# Fitting a nanobody to a Planctomycetota glycosyltransferase

How do you complement a surface where greasy side chains lie among charged ones? This site on a glycosyltransferase from Planctomycetota mixes leucines, prolines and a phenylalanine with acids and arginines. A binder must cover nonpolar surface while compensating the polar groups it shields from water.

Target sequence: MNTEMSTHGHNCVLLFARSPTRGQVKTRLAAEIGEESAAGLYKCFVEDSVSLIESLDAERKVCYHPAEAKSEFSGWLGEQHRYAPQQGDNLGERLKNAFSDAFGKGFAKVAAIGSDSPDLPVEFLQQAFGELASHDTVIGPSSDGGYYLIGFSRSSFLPDAFDNIAWGSDAVFEQTVCMLRQHGLTVRLLPLWHDIDTAADLKSLLLRTKNTPFEKSKTYLCLKSDGLWSALNV

Starting nanobody: QVQLQESGGGLVQAGGSLRLSCKASGISVRNSIMTWYRQAPGKERELVALITYSGFPTTVDSVKGRFTISRDNVQNTVYLEMNNLKPEDTAVYYCNAYDRRSKLEYWGQGTQVTVSS

All structures and effects on binding here are computed predictions rather than measurements. Residues are numbered sequentially along each chain, not by an antibody scheme. Every replacement is in the nanobody, and each mutant is built from the current lead, the best design so far.

## K103H

Relative to the starting design, K103H greatly weakens the predicted association. In CDR3, K103 rests against target A200, forms a salt bridge with target D201 and hydrogen-bonds through its backbone to target S204. The mutant cannot be placed reliably, but histidine, shorter and mostly uncharged, is plausibly a poor partner for the acid. Lysine stays.

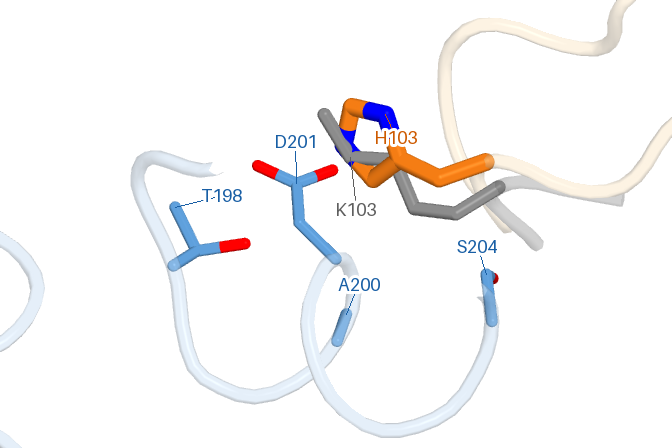
K103H overlaid on the earlier pose near target T198, A200, D201 and S204, with the old side chain gray, the new one orange and target residues blue. These views use one predicted model apiece and draw its polar contacts as dashes; the description keeps to bonds found in a majority of the models.

## Y53R

Following Y53R, the nanobody is predicted to bind much more weakly. The CDR2 tyrosine hydrogen-bonds to the backbone of target S143. Arginine instead pairs with target D170, while binder R100 loses its own salt bridge to that acid. The new charge appears to take over an existing partner at the cost of a hydrogen bond, so Y53 remains.

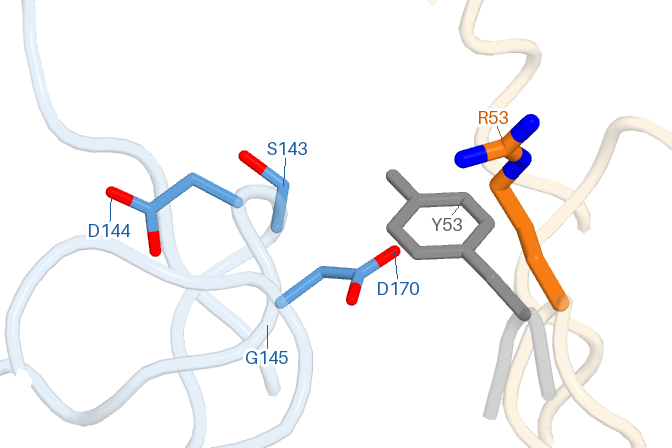
Y53R beside target S143, D144, G145 and D170.

## I33D/T58Y/S102Q

The I33D/T58Y/S102Q change badly hurts modelled binding and is discarded. I33 in CDR1 touches target S143 and L192. T58 in CDR2 lies against target F173 and L189 and hydrogen-bonds to target R181, while S102 in CDR3 has no lasting contact. A charge beside leucine or a bulky ring in threonine's space could be responsible, but no dependable pose emerges to check either idea.

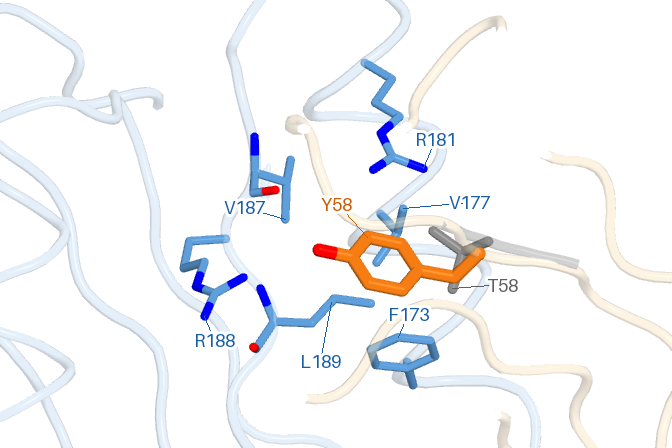
T58Y overlaid on the earlier pose near target F173, R181 and L189.

## P57T

The computed verdict on P57T is neutral. Neither proline nor threonine at this CDR2 position consistently reaches the target. Binder T52 loses its contact with target F173 at no evident cost, and the current lead stands.

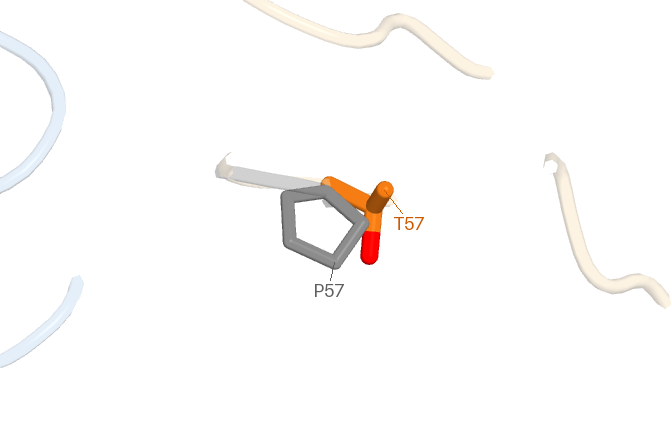
P57T, with no target residue close enough to draw.

## L50F/T52N/R100G

For predicted binding, L50F/T52N/R100G is highly detrimental. In CDR2, L50 meets target P141 and T52 meets target F173, while R100 in CDR3 pairs with target D170. Bulk, polarity and charge change together, and the mutant's placement is uncertain, so the cause is unresolved. None is kept.

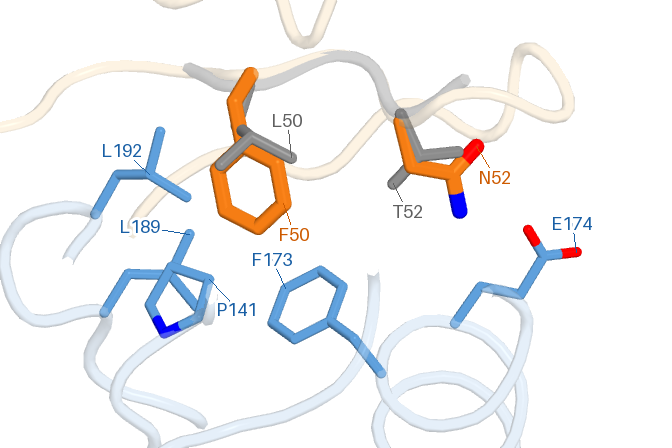
L50F/T52N overlaid on the earlier pose near target P141, F173 and L192.

## E105M

Relative to the current lead, E105M strengthens the predicted association. The CDR3 glutamate only grazes target H194, whereas methionine settles against both L192 and H194 on that target loop. A flexible nonpolar chain probably suits this patch better than a carboxylate, which is costly to strip of water. This mutant becomes the current lead.

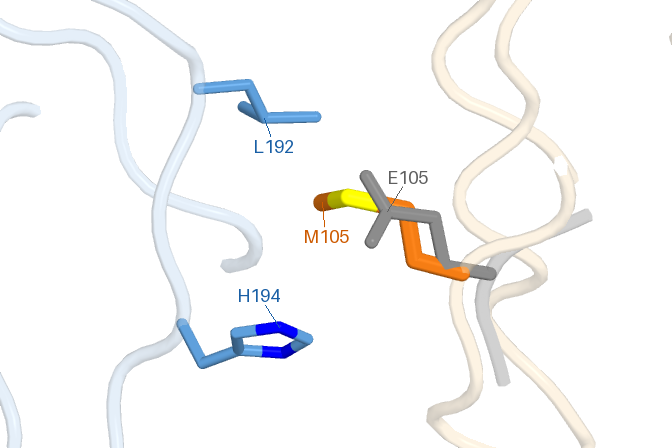
E105M beside target L192 and H194.

## S28T/M105E

Following S28T/M105E, the nanobody is expected to bind more weakly. Position 28 in CDR1 has no persistent contact in either form. Restoring glutamate at 105 gives up the packing against target L192 and H194, which likely explains the decline. The current lead retains M105.

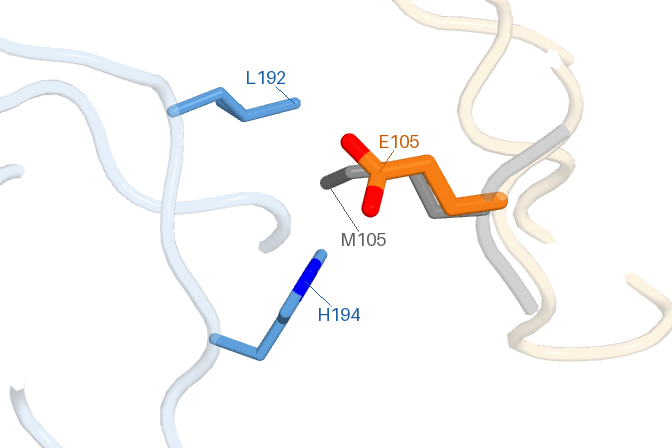
M105E beside target L192 and H194.

## L50F/T52W

The L50F/T52W change sharply hurts predicted binding. Locally, contact grows: F50 reaches target F173 as well as P141, and W52 spans target S143, G145 and F173. In the binder's framework, however, Y37 loses its contact with target P191 and its hydrogen bond to the target L192 backbone, and D61 leaves target T186. The larger CDR2 rings may lever the framework away, a reason to inspect the whole interface after any replacement. Both are dropped.

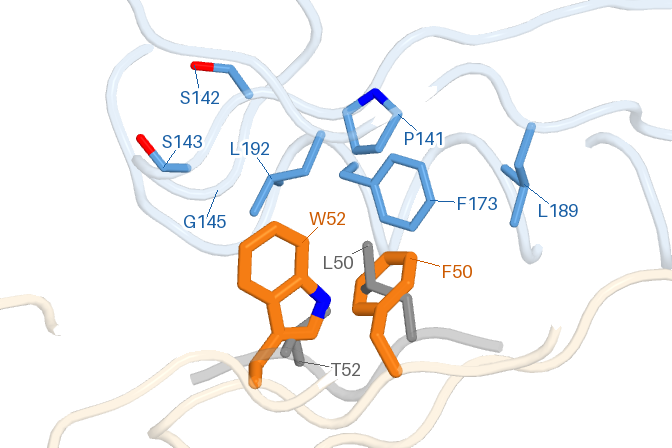
L50F/T52W among target P141, S143, G145 and F173.

## I33V/F56L/Y98W

For I33V/F56L/Y98W, the computed verdict is a large loss. Valine shortens the side chain facing target S143 and L192. Leucine removes the CDR2 ring lying on target E174, V177 and C178, and tryptophan enlarges the CDR3 ring beside target S143, L192 and H194. These swaps look conservative but may spoil the fit together, though no trustworthy pose shows how. The current lead is unchanged.

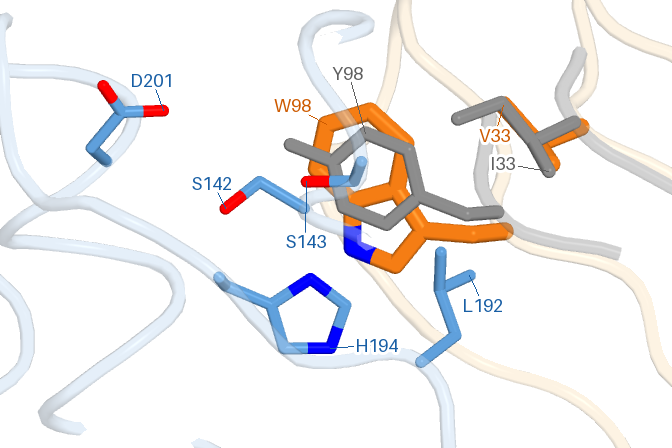
I33V/Y98W near target S143, L192 and H194.

## L50S

For modelled binding, L50S is strongly detrimental, leaving no well-defined complex. Small, polar serine probably cannot cover target P141 as leucine does. Unlike the phenylalanine mutants, this single replacement isolates the position's importance. L50 stays.

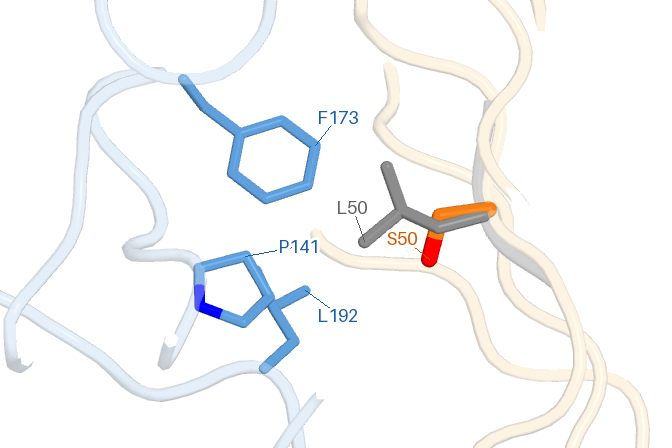
L50S overlaid on the earlier pose near target P141, F173 and L192.

## R100K/R101D/M105E

Relative to the current lead, R100K/R101D/M105E weakens the predicted association. In CDR3, K100 keeps the charge but merely brushes target D170, position 101 still lacks a stable partner, and E105 again forfeits the packing on target L192 and H194. Elsewhere, binder T58 gains contact with target L189, while binder K103 loses packing against target D201. Reverting methionine could alone explain the decline, so the other two are hard to judge. None carries forward.

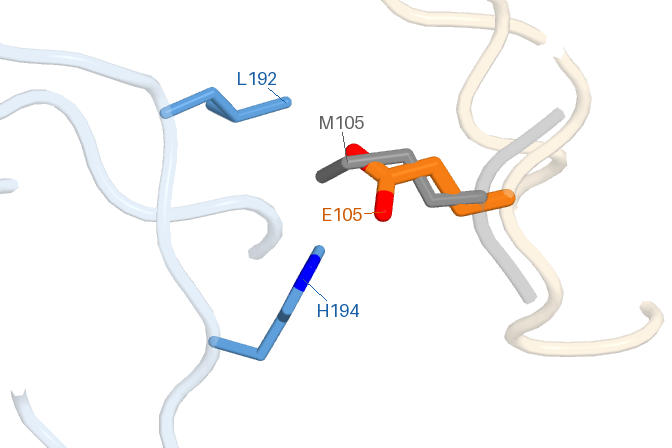
M105E next to target L192 and H194.

## R100Y/L104I

Following R100Y/L104I, the nanobody is predicted to bind about as strongly as before. Y100 exchanges the salt bridge with target D170 for a glancing contact with target R28. Also in CDR3, I104 touches target S204 less than leucine does, and binder D61 loses packing against target V187. The bridge seems dispensable in this combination, but the current lead stays.

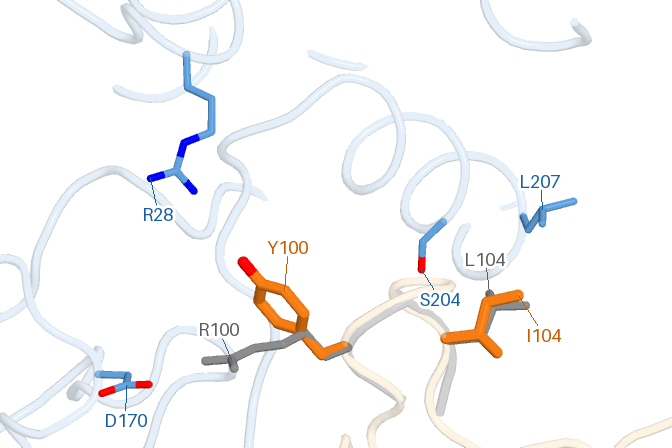
R100Y/L104I with target R28, D170, S204 and L207.

## S28L/F56W

The S28L/F56W change helps predicted binding. In CDR2, tryptophan keeps phenylalanine's contacts with target E174, V177 and C178 and adds target F173, which binder T52 relinquishes. L28 makes no consistent contact, so the broader ring covering this helix is the likelier cause, although it is not tested alone. Both replacements enter the current lead.

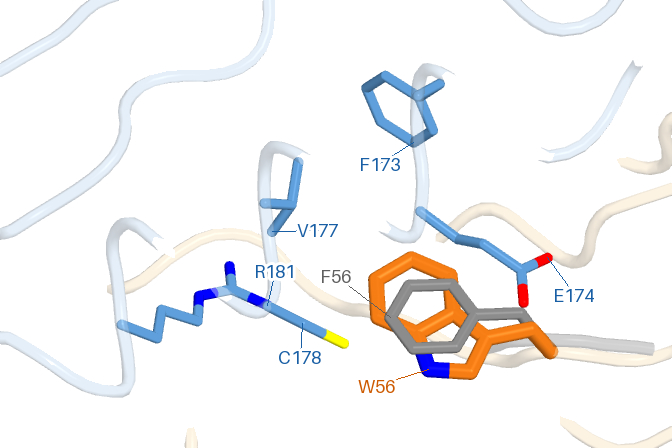
F56W beside target F173, E174, V177, C178 and R181.

## R100L

The computed verdict on R100L is a large loss, with no reliable placement. Leucine cannot form the salt bridge to target D170, yet neither can the tolerated tyrosine, so that contact does not fully explain the result. A polar tip may matter, or the differing residues elsewhere may change what is tolerated. R100 remains.

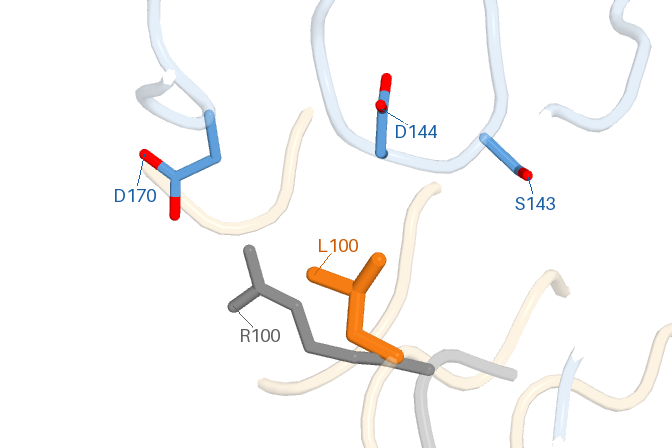
R100L near target S143, D144 and D170.

## Y98F/K103R/L104F

For predicted binding, Y98F/K103R/L104F is beneficial. F98 keeps the ring contacts with target S143 and H194. R103 preserves lysine's interactions with target A200, D201 and S204, including the salt bridge. F104 retains target S204 and extends along the helix to L207. That added nonpolar contact is a plausible source of the gain, but the three CDR3 replacements cannot be separated. All join the current lead.

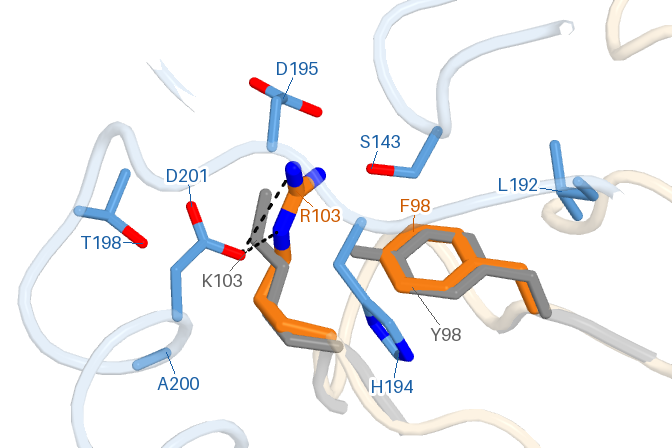
Y98F/K103R among target S143, H194, A200 and D201.

## I33T

Relative to the current lead, I33T greatly weakens the modelled association. Threonine keeps target L192 but loses target S143. Binder Y53 switches its hydrogen bond from the target S143 backbone to target D170, binder R100 loses its salt bridge, and binder W56 gains a hydrogen bond to target E174. Isoleucine's nonpolar bulk may support the arrangement of neighboring loops, and it is retained.

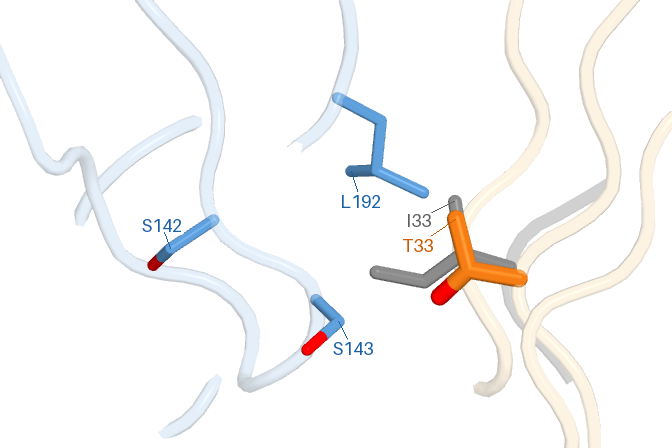
I33T beside target S142, S143 and L192.

## The resulting design

The best design carries S28L/F56W/Y98F/K103R/L104F/E105M and is predicted to bind far better than the start, with a confidently modelled interface.

Final sequence: QVQLQESGGGLVQAGGSLRLSCKASGILVRNSIMTWYRQAPGKERELVALITYSGWPTTVDSVKGRFTISRDNVQNTVYLEMNNLKPEDTAVYYCNAFDRRSRFMYWGQGTQVTVSS

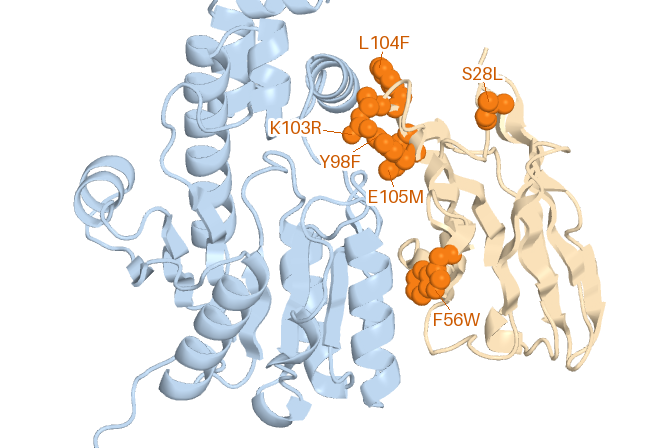
The final complex, with the target pale blue, the binder pale orange and side chains that differ from the start as orange spheres.

## What this target wants

The predictions favor nonpolar coverage at specific binder positions: methionine at 105 against target L192 and H194, isoleucine at 33 beside target S143 and L192, and leucine at 50 over target P141. Evidence from combined replacements also supports tryptophan at 56 on the target's F173 helix, and phenylalanines at 98 and 104 against target H194 and L207, respectively.

Around these, the favored design keeps its polar anchors. Binder Y53 bonds to the target S143 backbone, a long cation at 103 pairs with target D201, and R100 pairs with target D170, though tyrosine is tolerated there alongside L104I. The framework, never varied, contributes too: Y37, L47 and V60 cover the target's L189 to L192 stretch, while E46 and D61 pair with target R188 and R181.

The predictions disfavor small polar residues at 33 or 50, paired bulky rings at 50 and 52, arginine at 53, leucine at 100, histidine at 103 and glutamate at 105. Overall, they favor added packing that leaves the existing backbone hydrogen bonds in place.